Side-chain preferences of a nanobody against a secretion system sorting domain protein

A phenylalanine on a β-strand, with a leucine and a lysine nearby, marked the site that a 117-residue nanobody occupied on its target, a secretion system C-terminal sorting domain-containing protein from the Bacteroidota/Chlorobiota group. All structures and effects on binding were computed estimates, plausible perhaps, but never measured.

Target sequence: MKKLFFFICLLSLSSVSFSQKKESNKNFEVYPNPAIDYLNIKFDGKSNIMNKSFSVHSLIGNKVDITTENLSENTIRISLRDLNSGFYFLSLTDKSTERREIVKFLKIN

Starting nanobody: EVQLVESGGGLVQPGRSLTLSCAASGSNFEFYLYGWYRQAPGKQRELVAAIYLKGTSYADSVKGRFTISRDNAKNSIYLQMNSLRPEDTALYYCAREGDSPNTLDYWGQGTQVTVSS

Residues were numbered sequentially along each chain, not by an antibody scheme. In the starting model, binder residues L33, A50, Y52 and S57 gathered around that phenylalanine, target F87. Each variant was made from the running best, initially this design, and compared with it.

The first variant combined A50K and S57M in CDR2, where A50 lay against target F87 and S57 against G86 and F87. With these mutations, the nanobody was predicted to bind far less readily. No reliable pose emerged. Two long side chains may have crowded the ring, although their effects could not be separated.

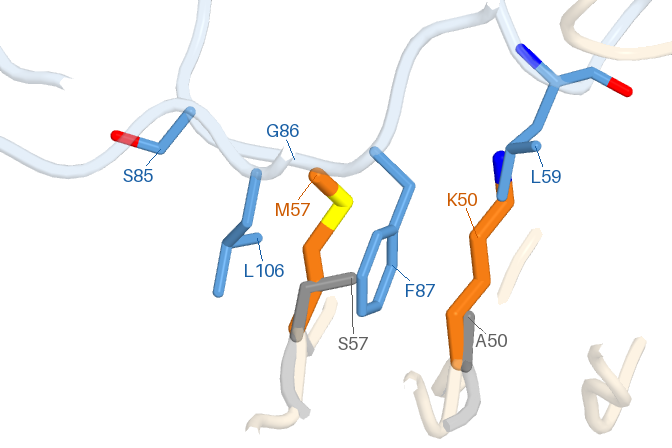
A50K and S57M laid onto the earlier pose near target L59, G86 and F87, with old side chains gray, new ones orange and target residues blue. The close-ups each come from a single predicted structure, whose polar contacts are dashed; some don't hold up in repeat predictions, and the text doesn't count them.

I51T changed a CDR2 residue that only grazed target F87. Relative to the running best, it made a poorer predicted binder. The complex could not be modelled with confidence, and so slight a contact explained little; the isoleucine may instead have supported the loop.

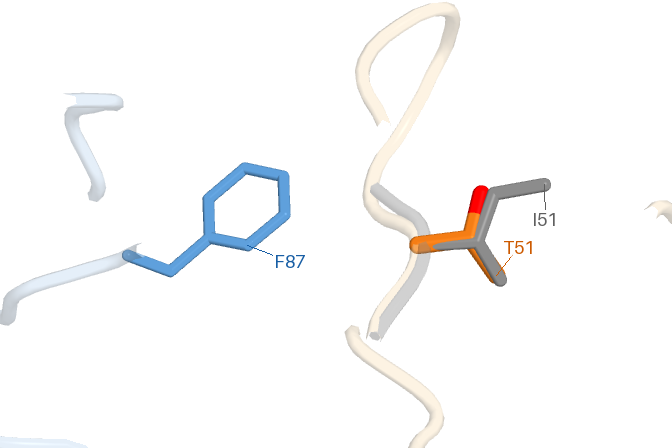
I51T laid onto the earlier pose beside target F87.

L33Q replaced a CDR1 leucine nestled against target L59, F87 and K104. Predicted binding was far worse than that of the running best. The variant had no dependable pose, probably because a polar amide was ill suited to a spot lined by a leucine, an aromatic ring and the hydrocarbon stem of a lysine.

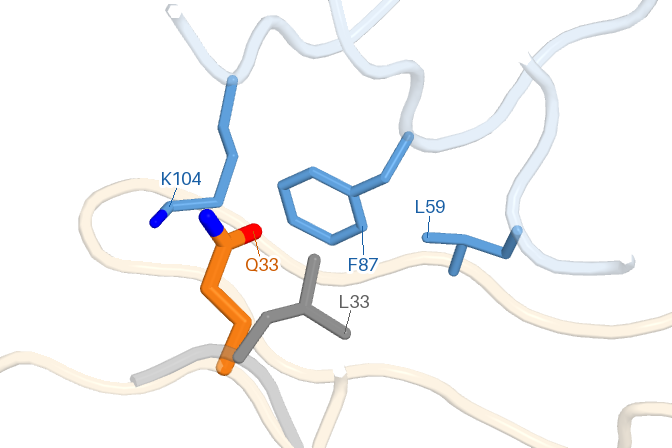
L33Q laid onto the earlier pose among target L59, F87 and K104.

T56W enlarged a CDR2 residue that brushed target F87 and L106. Introducing it brought a steep decline in predicted binding. New contacts could not be assigned reliably, but the position may have lacked room for an indole.

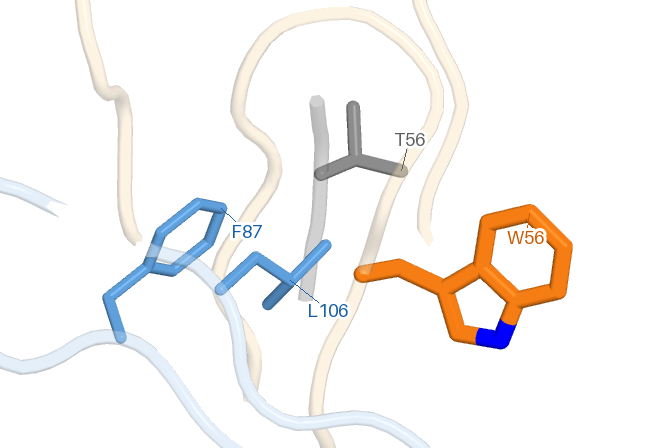
T56W with target F87 and L106.

S57D put a charge on the CDR2 position adjoining target G86 and F87. Predicted affinity was compromised. No convincing pose was found; a carboxylate would presumably be costly to strip of water beside this nonpolar patch.

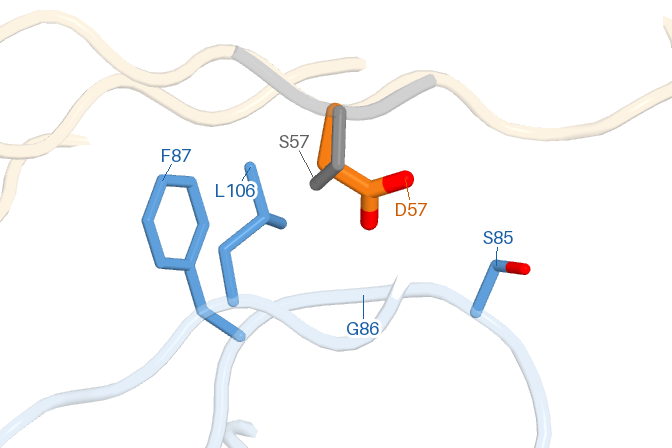
S57D laid onto the earlier pose near target S85, G86, F87 and L106.

F31Q removed a CDR1 ring that had no consistent contact with the target. So altered, the nanobody was expected to bind less readily. Its placement became uncertain, and the contacts offered no explanation.

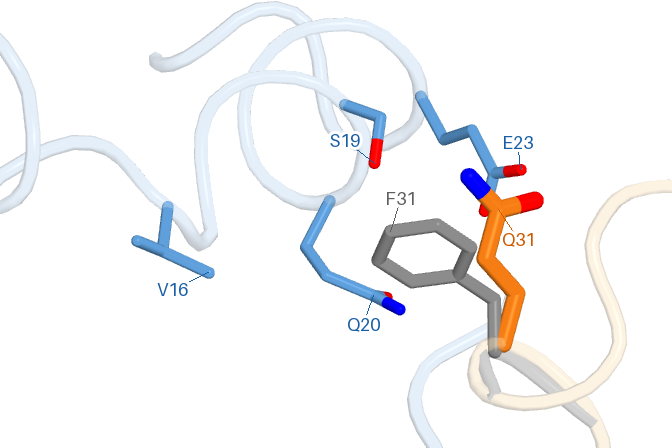
F31Q laid onto the earlier pose with target V16, S19, Q20 and E23.

G55W added a large side chain to CDR2, where glycine had scarcely reached target F87 and L106. Relative to the running best, it made a better predicted binder and was carried forward. The pose shifted, and W55 rested against target N33, P34, F87 and L106. The indole probably buried a largely nonpolar surface that glycine had left uncovered.

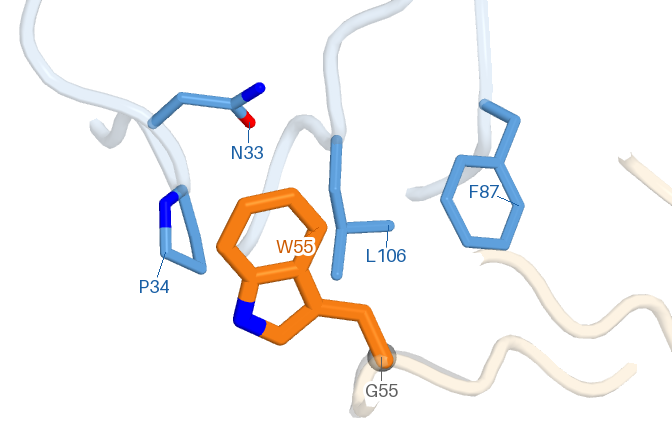
G55W with target N33, P34, F87 and L106.

N102G removed a CDR3 side chain that leaned on target H57. Predicted binding was better than that of the running best, and the mutation was kept alongside G55W. In a shifted pose, binder G102 only skimmed target F89 and I102. Such light contacts did not explain the gain, which may have come from a freer loop backbone.

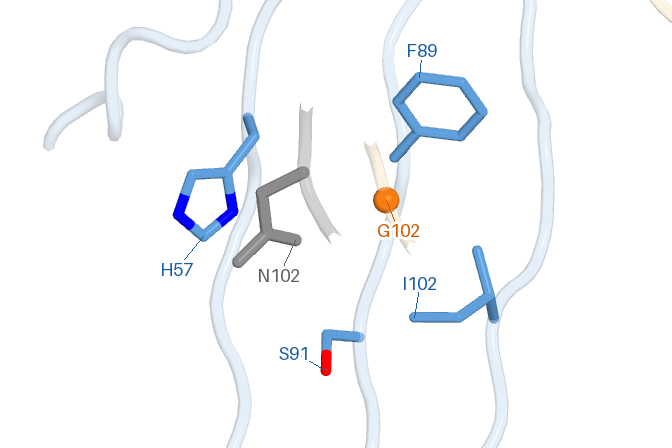
N102G with target H57, F89, S91 and I102.

The next variant paired W55F in CDR2 with S100E in CDR3. The tryptophan had covered target N33, P34, F87 and L106, whereas the serine had no regular partner. Introducing the pair brought a decline in predicted binding. F55 kept its other contacts but missed target N33, E100 remained unengaged, and binder L104 lost its contact with target L59. The smaller ring was a plausible cause, though the added charge could not be excluded.

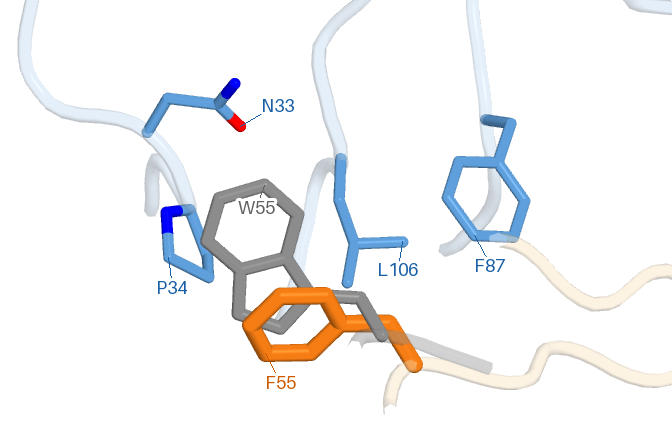
W55F with target N33, P34, F87 and L106.

F31D placed an acid at the CDR1 position whose phenylalanine still lacked a stable target contact. Predicted affinity was essentially unaltered, and the mutation was not kept. The pose shifted, and the backbone of D31 formed a hydrogen bond to target K104, a bond that needs no particular side chain. Why aspartate was tolerated when glutamine had not been was unclear, although the parent designs differed.

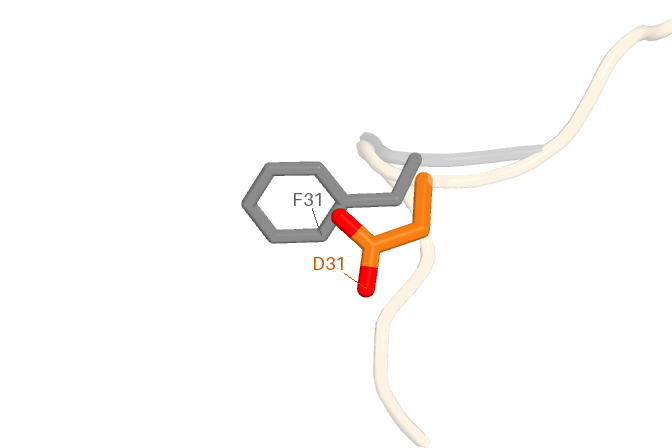
F31D with the old binder laid onto the new pose and no target residue near enough to draw.

S57D was then combined with S100R. Binder S57 had lain against target F87, while S100 had no lasting contact. Carrying both, the nanobody was predicted to bind about as before, and the running best stood. The pose was different: D57 hydrogen-bonded to target S58 and the backbone of L59 and I60, also pressing against the latter two, while binder R100 grazed target S17. The aspartate seemed to be accommodated by finding polar partners away from F87.

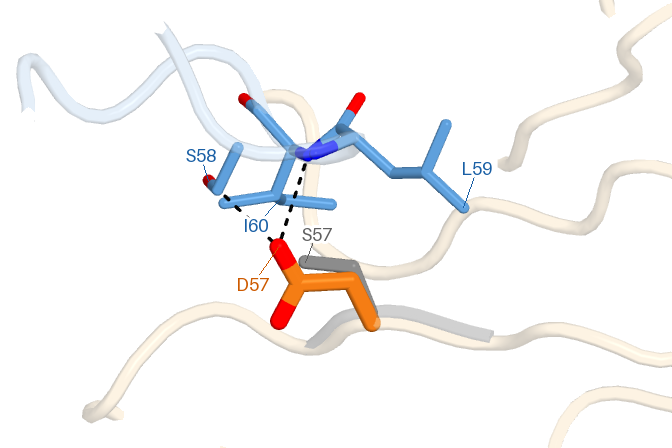
S57D near target S58, L59 and I60, with the old binder laid onto the new pose.

W55H exchanged the CDR2 indole spanning target N33, P34, F87 and L106 for an imidazole. Relative to the running best, it made a far poorer predicted binder. No trustworthy pose remained. Together with the glycine and phenylalanine results, this suggested that the patch favored a large hydrophobic ring over a small polar one.

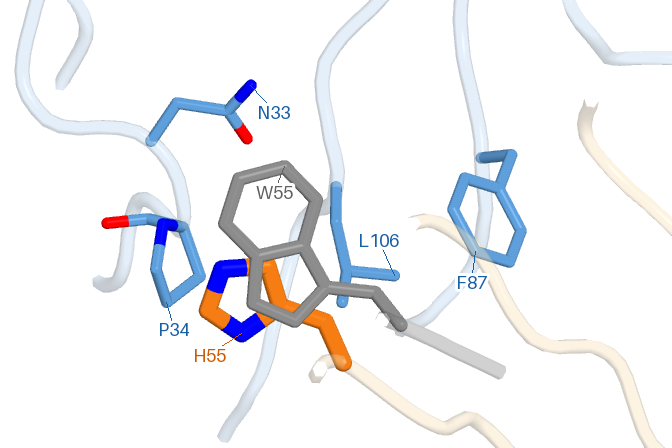
W55H with target N33, P34, F87 and L106.

L33Q was tried again, now with W55 and G102 in the binder and the leucine still touching target L59, F87 and K104. Predicted binding was far worse than that of the running best. Again the pose was unresolved, so the added CDR2 contacts apparently could not make up for the leucine.

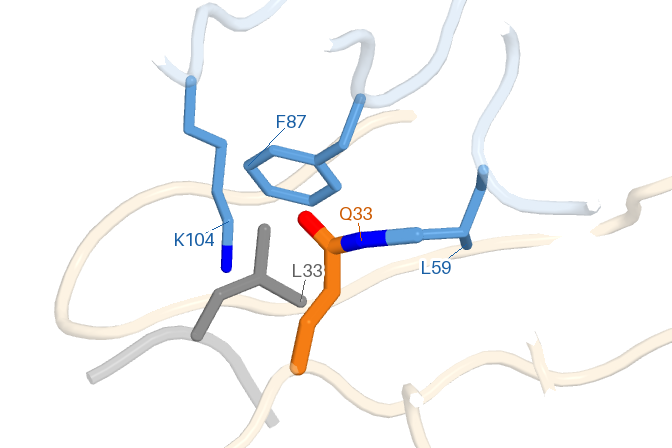
L33Q with target L59, F87 and K104.

Y52F removed the hydroxyl from a CDR2 tyrosine set against target F87 and K104. Introducing it brought a large decline in predicted binding. The pose shifted, yet F52 touched the same residues, so the contacts did not account for the loss. The hydroxyl may have helped to orient the ring or its loop.

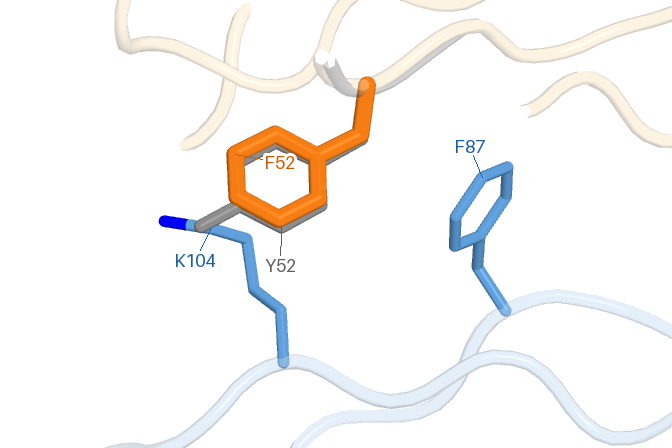
Y52F near target F87 and K104, with the old binder laid onto the new pose.

D99G changed a CDR3 aspartate with no persistent target contact. Predicted affinity was severely compromised. G99 likewise had no steady partner, and the nanobody adopted a different pose. Direct contacts gave no reason, but the aspartate may have held CDR3 in shape.

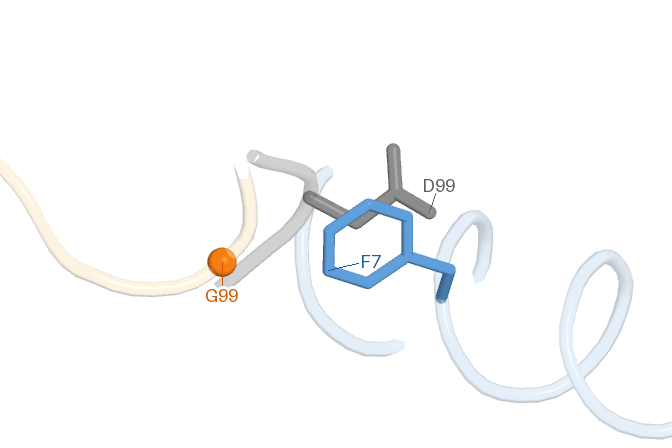
D99G near target F7, with the old binder laid onto the new pose.

L33V in CDR1 was paired with E97Y in CDR3. The leucine had touched target L59, F87 and K104, and the glutamate had lain along K104 in a salt bridge. With both mutations, the nanobody was expected to bind far less readily. It could not be placed with confidence. The shorter reach of valine, the loss of the charge pair or the bulk of tyrosine could each have contributed.

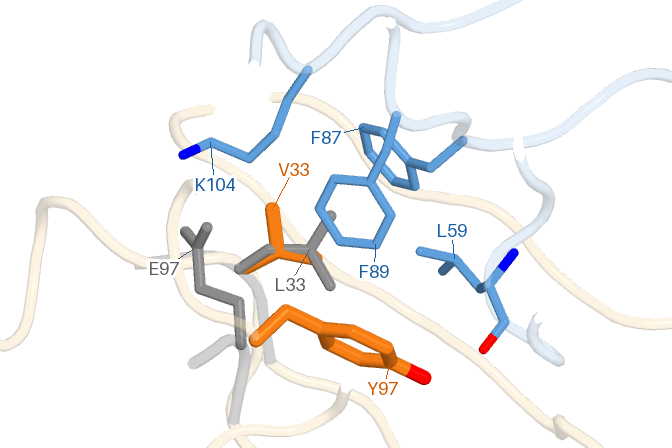
L33V and E97Y laid onto the earlier pose with target L59, F87, F89 and K104.

T103G and L104M altered adjacent CDR3 residues, of which the threonine had brushed target F89 and the leucine had rested on target L59. Relative to the running best, the pair made a better predicted binder and was kept. In a shifted pose, G103 still only brushed F89, while M104 settled against it. Elsewhere, binder E97 gained contact with target F89, and the backbones of binder F31 and P101 formed hydrogen bonds to target K104 and H57, respectively. A more pliable loop may have seated more closely, but neither mutation could be credited alone.

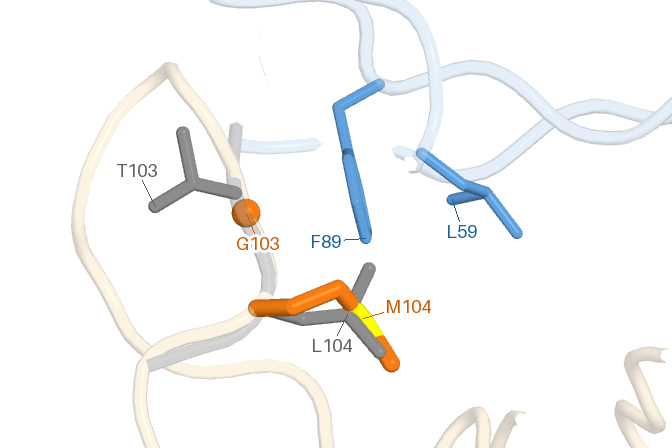
T103G and L104M near target L59 and F89, with the old binder laid onto the new pose.

The best design overall carried G55W, N102G, T103G and L104M. It was predicted to bind far better than the start, and its interface was modelled with moderate confidence.

Final nanobody: EVQLVESGGGLVQPGRSLTLSCAASGSNFEFYLYGWYRQAPGKQRELVAAIYLKWTSYADSVKGRFTISRDNAKNSIYLQMNSLRPEDTALYYCAREGDSPGGMDYWGQGTQVTVSS

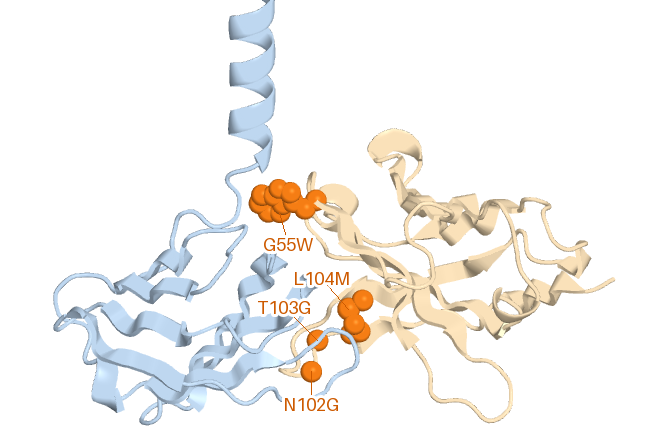
The final complex, with the target pale blue, the binder pale orange and side chains that differ from the start shown as orange spheres.

Taken together, the predictions favored a close, largely nonpolar enclosure of target F87: leucine at binder position 33, tyrosine with its hydroxyl at 52, small residues at 50 and 57, and tryptophan at 55 extending to target N33, P34 and L106. Around this core, the best model paired binder E97 with target K104 and set framework Y37 and L47 against target L59, although none of these was tested alone. In CDR3, the predictions favored aspartate at 99, glycine at 102, and glycine and methionine together at 103 and 104 beside target F89. They disfavored glutamine at binder position 33, histidine at 55, threonine at 51, tryptophan at 56 and long side chains at 50 and 57 together. Aspartate at 57 broke even only in another pose and alongside other mutations. Nor did they treat residues without target contacts as free to change, since both F31Q and D99G lowered predicted binding.